# A nanobody on the loops of a rhodanese domain: reading the interface residue by residue

The target is a rhodanese domain-containing protein from Pseudomonadota, of a family best known for sulfur transfer: MRINSLLSLFALSALMAALPARAAEDTPNSIPGGTFVSVDQAKAQFDKGAVFVDARVAAEYAEKHIKGALNVPFKEEFPKVAKTGPGDKMDLGKLPADKNKVLVFYCNGSPCWKGYKGADQAIKAGYKKVSWFRDGMPAWEGKGLPTE

The binder is a nanobody of 125 residues, which began as: QVQLVESGGGSVQAGGSLRLSCAASGNIRSVSAFGWFRQGPGKEREGVASIRTSNGGTYYTDSVKGRFTISQDNAKNTIYLQMNSLKPEDTAMYFCAGWNLREVDDETEYLLDYWGRGTQVTVSS

## The site and the starting contacts

Every structure and every outcome below was computed by a structure prediction model; none has been tested at the bench.

Residues are numbered sequentially along each chain. The site is mostly loop: target residues 73 to 89, rich in lysine and proline, with A23 to E25, V57 and helical residues A58, E60 and K114 around them. It offers positive charge (K75, K80, K83, K89), an acidic pair (E76, E77) and greasy surface (F78, P79).

In the starting model, the binder's framework supplied F37 against F78, P79 and V81, R45 bonded to the backbone of K80, and E46 paired with K83. From CDR2, S50 hydrogen-bonded to E77 and Y59 packed on E77 and F78. CDR3 did much of the rest: W99 on P79, E107 bonded to the backbone of A58, Y110 to the backbone of E76, and D113 paired with K80.

## CDR2 and the middle of CDR3

Trial 1 joined two CDR2 substitutions, R52→F and Y59→W. Variant R52→F, Y59→W, scored against the target: a predicted loss in affinity. The incumbent's R52 had no steady target contact, while Y59 packed on E77 and F78. The model gave the variant no reliable placement, so its new contacts can't be read. The bulkier W59 may have fitted poorly, but the pair can't be separated. The starting design stayed the incumbent.

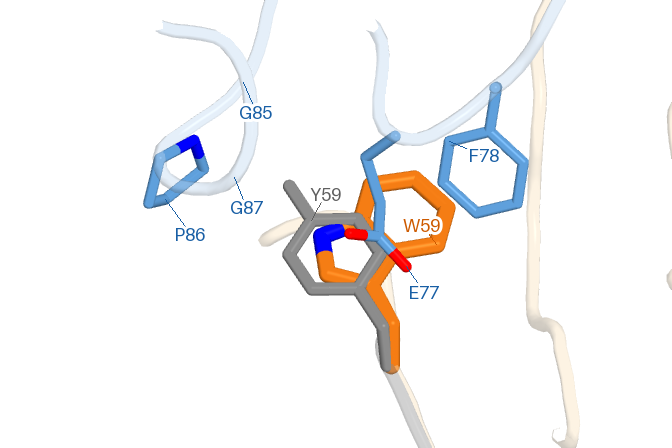
Y59→W in close-up, old side chain gray, new one orange and target residues blue, laid onto the earlier pose near E77, F78 and P86. Each close-up shows one of several predicted models, with close polar atoms joined by dashes; the text follows the consensus of the predictions, so the two can differ.

Trial 2 paired S50→G with Y59→Q, again in CDR2. Together they were predicted to weaken binding to the target. S50 had hydrogen-bonded to E77 and touched F78, beside Y59's packing. Glycine has no side chain to bond with, and glutamine lacks an aromatic ring; either loss could have contributed. The variant's pose was again too uncertain to read, and the incumbent was kept.

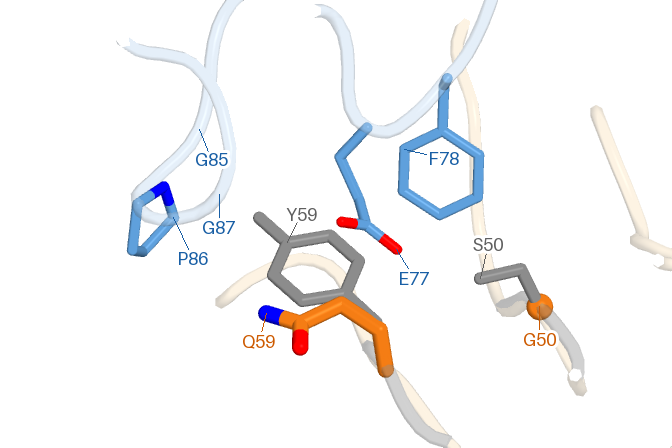
S50→G and Y59→Q, laid onto the earlier pose, with E77, F78 and P86 among the target residues drawn.

Trial 3 was a single CDR3 substitution, D106→W. Binding to the target after D106→W: reduced, tentatively, in the prediction. D106 made only slight contact with K75 and K89, but its negative charge suited those lysines. Tryptophan is large and uncharged, which may be why the change cost something. No dependable pose emerged, and the substitution was dropped.

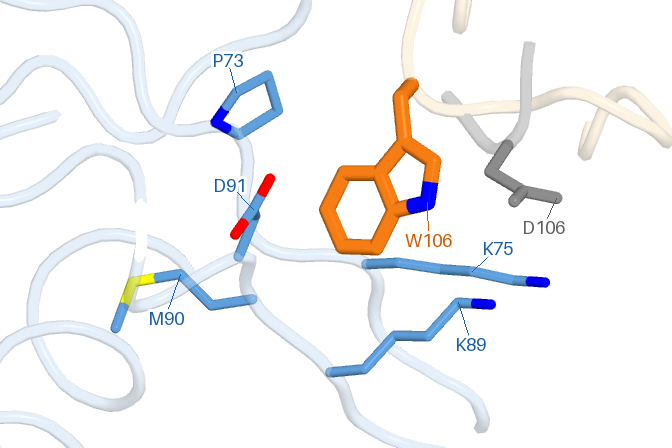
D106→W, with K75, K89 and neighboring target residues drawn.

Trial 4 took S50→L alone. The change seemed to hurt, as modelled. The incumbent's serine reached E77 through a hydrogen bond and also packed on F78. Leucine could still offer a greasy surface, but its side chain can't hydrogen-bond, a plausible reason for the loss. The variant's placement was unreliable, and S50 remained.

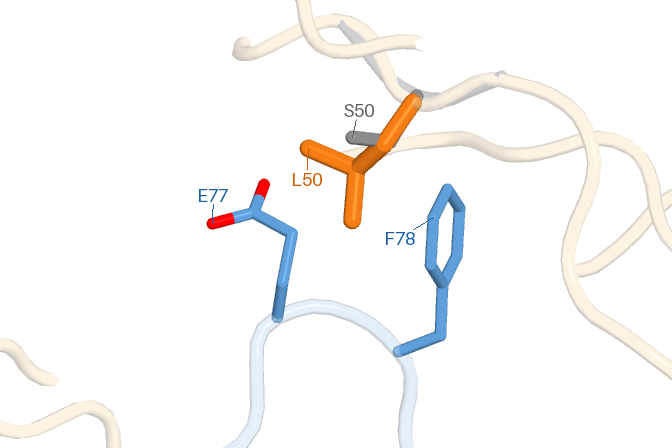
S50→L, laid onto the earlier pose, beside target residues E77 and F78.

Trial 5 combined R52→Y in CDR2 with E107→L in CDR3. Carrying both, the binder was expected to attach to the target less firmly. R52 still had no steady contact to lose, whereas E107 hydrogen-bonded to the backbone of A58 and packed on A58 and P73. Leucine's side chain can't make that bond, which may explain the result, though R52→Y can't be cleared. The model settled on no clear pose, and neither substitution was carried forward.

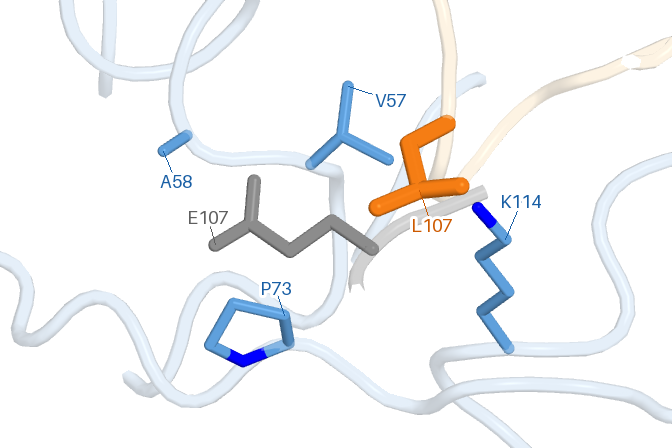
E107→L, laid onto the earlier pose, with V57, A58, P73 and K114 drawn.

## CDR1 beside E77

Trial 6 moved to CDR1 with A33→K. Applied to the incumbent, it was predicted to favor binding, and by a large margin. A33 had no steady target contact. K33 formed a salt bridge with E77 and hydrogen-bonded to its backbone. The pose shifted as well: R52 now paired with E77, and Y110 bonded to E77's backbone, while F37 gave up its packing on P79. A positive charge facing an acidic residue is the likeliest reason for the gain. A33→K was carried forward, making this variant the new incumbent.

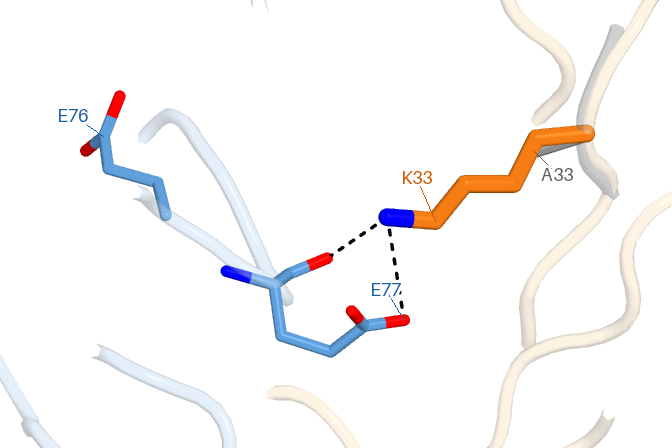
A33→K, with the old binder laid onto the new pose, beside target residues E76 and E77.

## CDR3 from V57 to K80

Trial 7 put D113→K near the end of CDR3. Variant D113→K, scored against the target: a predicted loss in affinity. In the new incumbent, D113 only grazed K80; K113 had no steady contact at all. The binder shifted, gaining packing by V104 on A59 and L112 on P79, but E107 lost its bond to A58's backbone and its packing on V57 and P73. Lysine near K80 sets like charges together, a reasonable cause of the trouble. D113 was retained.

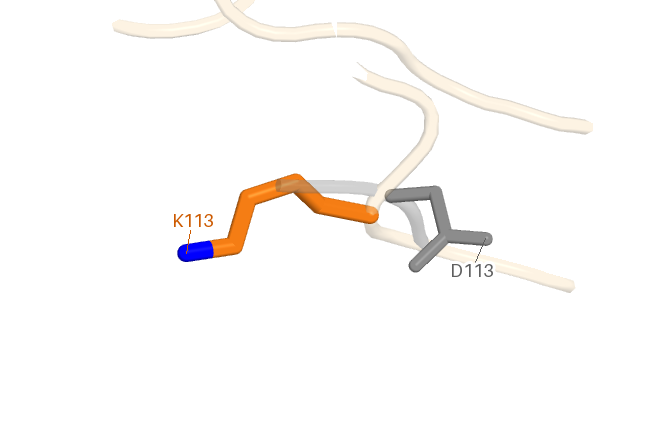
D113→K, with the old binder laid onto the new pose; no target residue lies close enough to be drawn.

Trial 8 changed T108→I in the same loop. The substitution was predicted to strengthen binding to the target. T108 had met K114 through a backbone hydrogen bond, and I108 kept that bond while its side chain also packed on K75. The larger, greasier side chain probably added contact at no cost to the existing bond. T108→I joined A33→K in the incumbent.

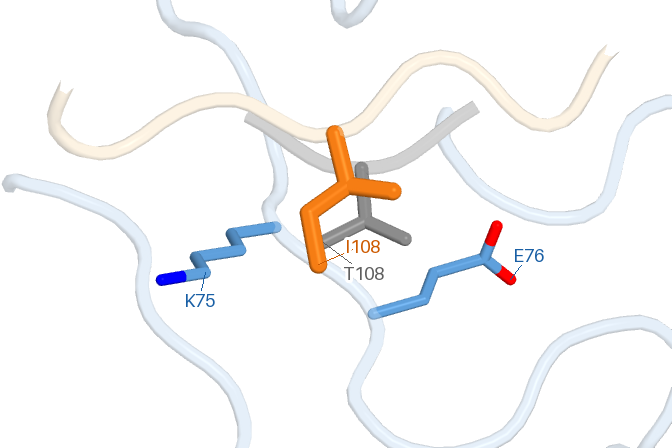
T108→I, with target residues K75 and E76 drawn.

Trial 9 was E109→Y. Binding to the target after E109→Y: reduced, tentatively, according to the model. E109 packed on V57 while sitting near the like-charged E60. Y109 kept the V57 packing and removed that clash of charges, yet the salt bridge between E103 and K75 disappeared, as did I108's backbone bond to K114. Those losses may have outweighed the relief. E109 stayed.

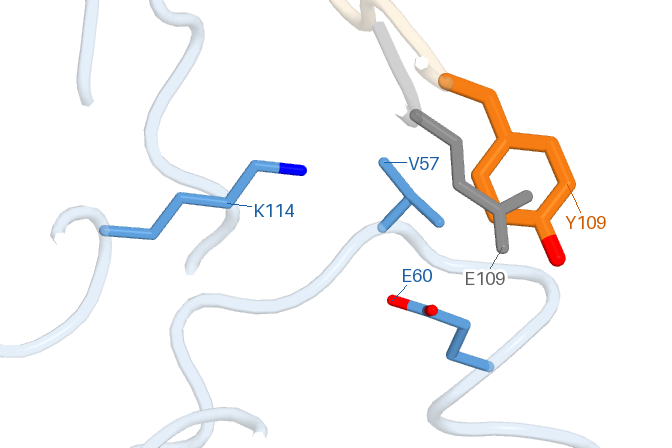
E109→Y, with V57, E60 and K114 drawn.

Trial 10 shortened a side chain with E107→S. The change seemed to hurt in the prediction. E107 had packed on V57, A58 and P73 and bonded to A58's backbone. S107 kept only the V57 packing and bonded instead to the backbone of F74, while D106 lost its salt bridge with K89. Serine is smaller and covers less surface, which fits the result. The incumbent kept E107.

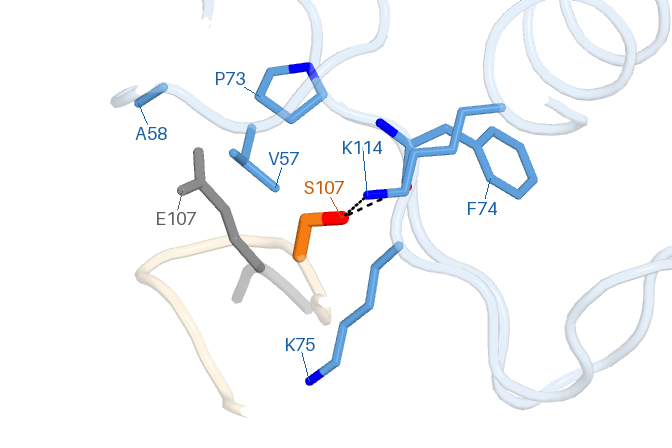
E107→S, with V57, A58, P73 and F74 among the target residues drawn.

Trial 11 joined W99→F with E109→Y. Carrying both, the binder was predicted to attach to the target much less firmly. W99's packing on P79 and E109's packing on V57 both vanished, with neither new residue in steady contact. D106 also lost packing on K89, and E107 on A58. The contacts account for a large loss, but not for how the two substitutions shared it. Both were dropped.

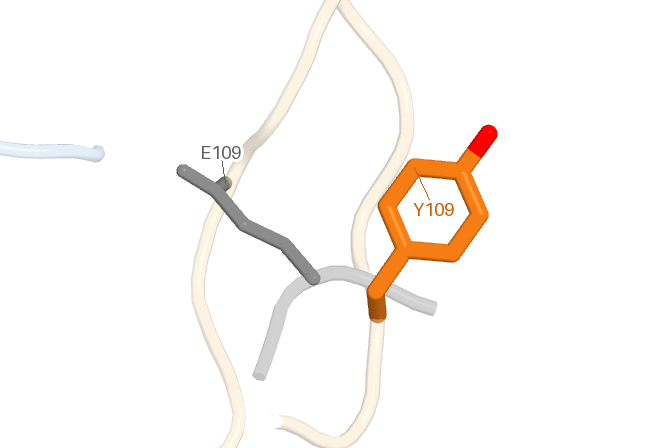
E109→Y, with the old binder laid onto the new pose; no target residue lies close enough to be drawn.

## Charged residues around K75, K80 and K89

Trial 12 returned to CDR2 with R52→H. Applied to the incumbent, it was predicted to disfavor binding. R52 lay near K75, a like charge, and H52 had no steady target contact. Removing a repulsion ought to have helped, so the listed contacts don't explain this loss. R52 was kept.

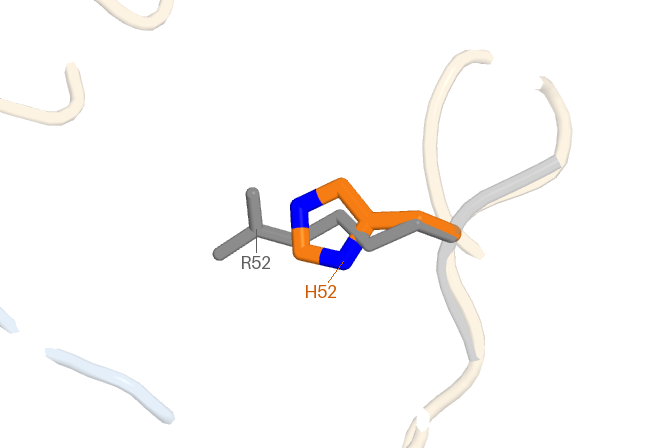
R52→H, with the old binder laid onto the new pose; no target residue lies close enough to be drawn.

Trial 13 combined R102→E and D113→E, both in CDR3. Variant R102→E, D113→E, scored against the target: a large predicted loss in affinity. Residue 102 lacked steady contact before and after, while E113 gained packing and a salt bridge with K80. Against that, D106 lost its packing on K89 and its salt bridge there. That lost charge pair may be part of the cost, though the contacts don't show which substitution was responsible. Neither was carried forward.

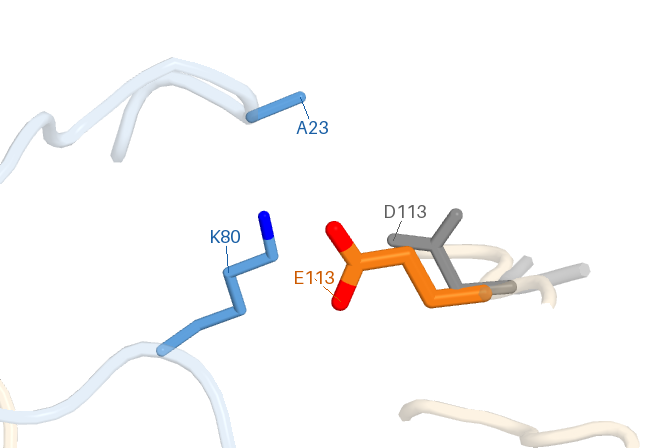
D113→E, with target residues A23 and K80 drawn.

Trial 14 was Y110→F, which removes a single hydroxyl group. It was predicted to weaken binding to the target severely. Y110 had bonded to the backbones of E76 and E77 and packed on P79; F110 held no steady contact. K33 also lost its bond to E77's backbone, and F37's regained packing on P79 didn't compensate. Phenylalanine keeps the ring but can't make the hydrogen bonds, the most likely reason for the loss. Y110 remained.

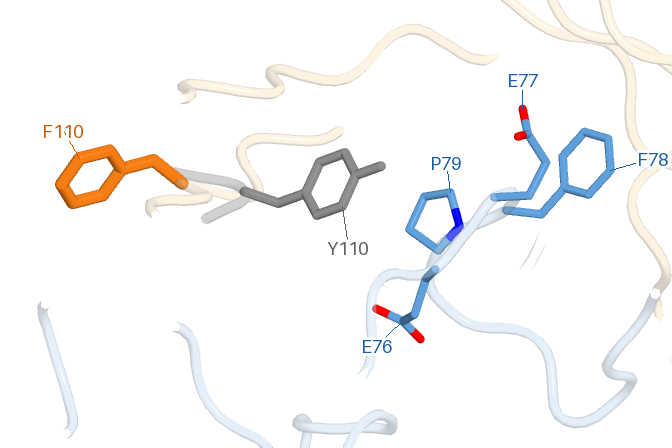
Y110→F, with E76, E77, F78 and P79 drawn.

Trial 15 brought together W99→F and D113→E. Binding to the target after both: improved, tentatively, in the prediction. F99 kept the packing on P79 that W99 had made. D113 had only brushed K80, whereas E113 packed on it and formed a salt bridge. Glutamate's extra length probably helped it reach the lysine, but the gain belongs to the pair as tested. Both substitutions entered the incumbent, alongside A33→K and T108→I.

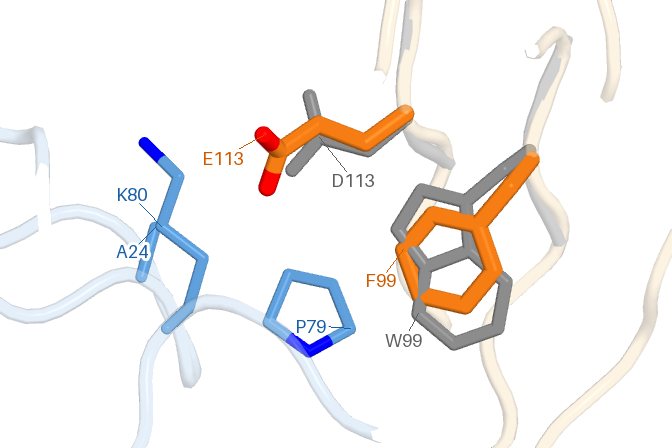
W99→F and D113→E, with A24, P79 and K80 drawn.

Trial 16 paired V104→T with D105→E. As modelled, the change seemed to do nothing appreciable. T104 gained a backbone bond to K75, and E105 gained backbone bonds to K75 and K89 plus a salt bridge with K89. Meanwhile D106 lost packing on K89, E107 on P73 and E109 on E60. Gains and losses may simply have offset one another. The incumbent stood.

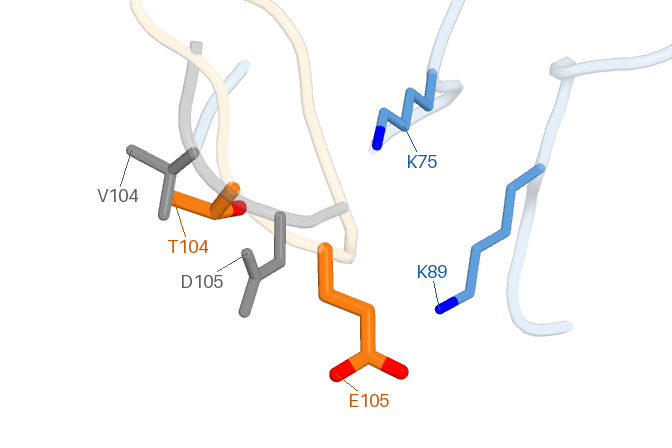
V104→T and D105→E, with target residues K75 and K89 drawn.

Trial 17 was S50→N in CDR2. Carrying it, the binder was predicted to attach to the target with about equal firmness. N50 kept the bond to E77 and the packing on F78, and added a bond to E77's backbone. Y59 lost its packing on P86, however, and E103 its salt bridge with K75. Asparagine is polar like serine, which may be why it was tolerated. The substitution was not adopted.

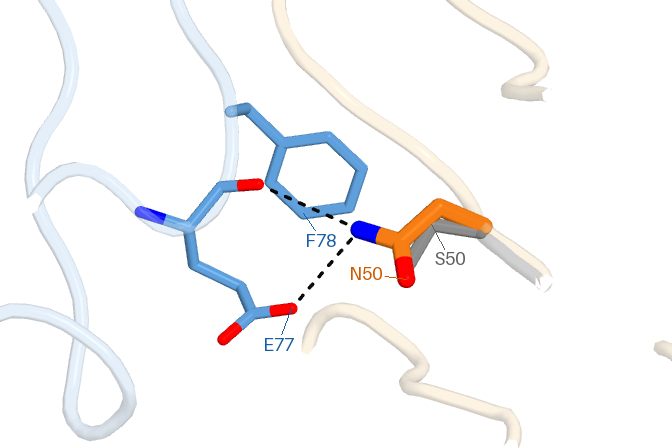
S50→N, with the old binder laid onto the new pose, beside target residues E77 and F78.

## The final design and what this target wants

The best design overall was the variant from trial 15, carrying A33→K, W99→F, T108→I and D113→E. It was predicted to bind far better than the starting design, with a confidently modelled interface: QVQLVESGGGSVQAGGSLRLSCAASGNIRSVSKFGWFRQGPGKEREGVASIRTSNGGTYYTDSVKGRFTISQDNAKNTIYLQMNSLKPEDTAMYFCAGFNLREVDDEIEYLLEYWGRGTQVTVSS

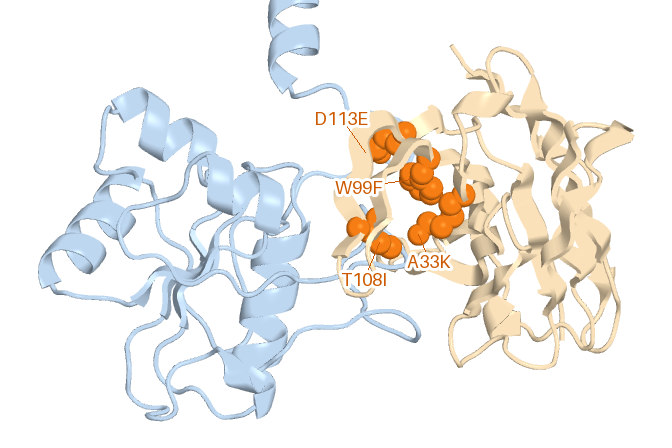
The whole final complex, target pale blue and binder pale orange, with the side chains that differ from the start as orange spheres.

The predictions favor matching charge to this site. At position 33, lysine suits E77, and its arrival brought the largest gain. At 113, an acid suits K80: lysine there was predicted to be worse, and glutamate made the fuller contact, although its benefit was seen only alongside W99→F. D106 pairs with K89, and tryptophan there was disfavored. R52 pairs with E77 in the final model; every replacement accompanied a loss, but only histidine was tested alone.

Polar groups matter where they meet E76 and E77. Position 110 wants tyrosine, hydroxyl included. Position 50 wants a small polar side chain: serine and asparagine came out level, while leucine was worse. At 107, glutamate both bonds to A58's backbone and packs around it; serine was worse, as was leucine in a pair.

Greasy contact helps in particular places. Isoleucine at 108 suits K75, and an aromatic residue at 99 can pack on P79, though phenylalanine was only ever tested in pairs, with opposite results. Y59 is best left alone, on the weaker evidence of two paired trials. E109 is also worth keeping despite its closeness to E60, since tyrosine was disfavored there.

The things to avoid, then, are positive charge facing K80, loss of the acids near K75 and K89, and greasy replacements for side chains that hydrogen-bond. A new contact is no guarantee either: several variants gained one while losing others elsewhere, so the whole interface has to be weighed.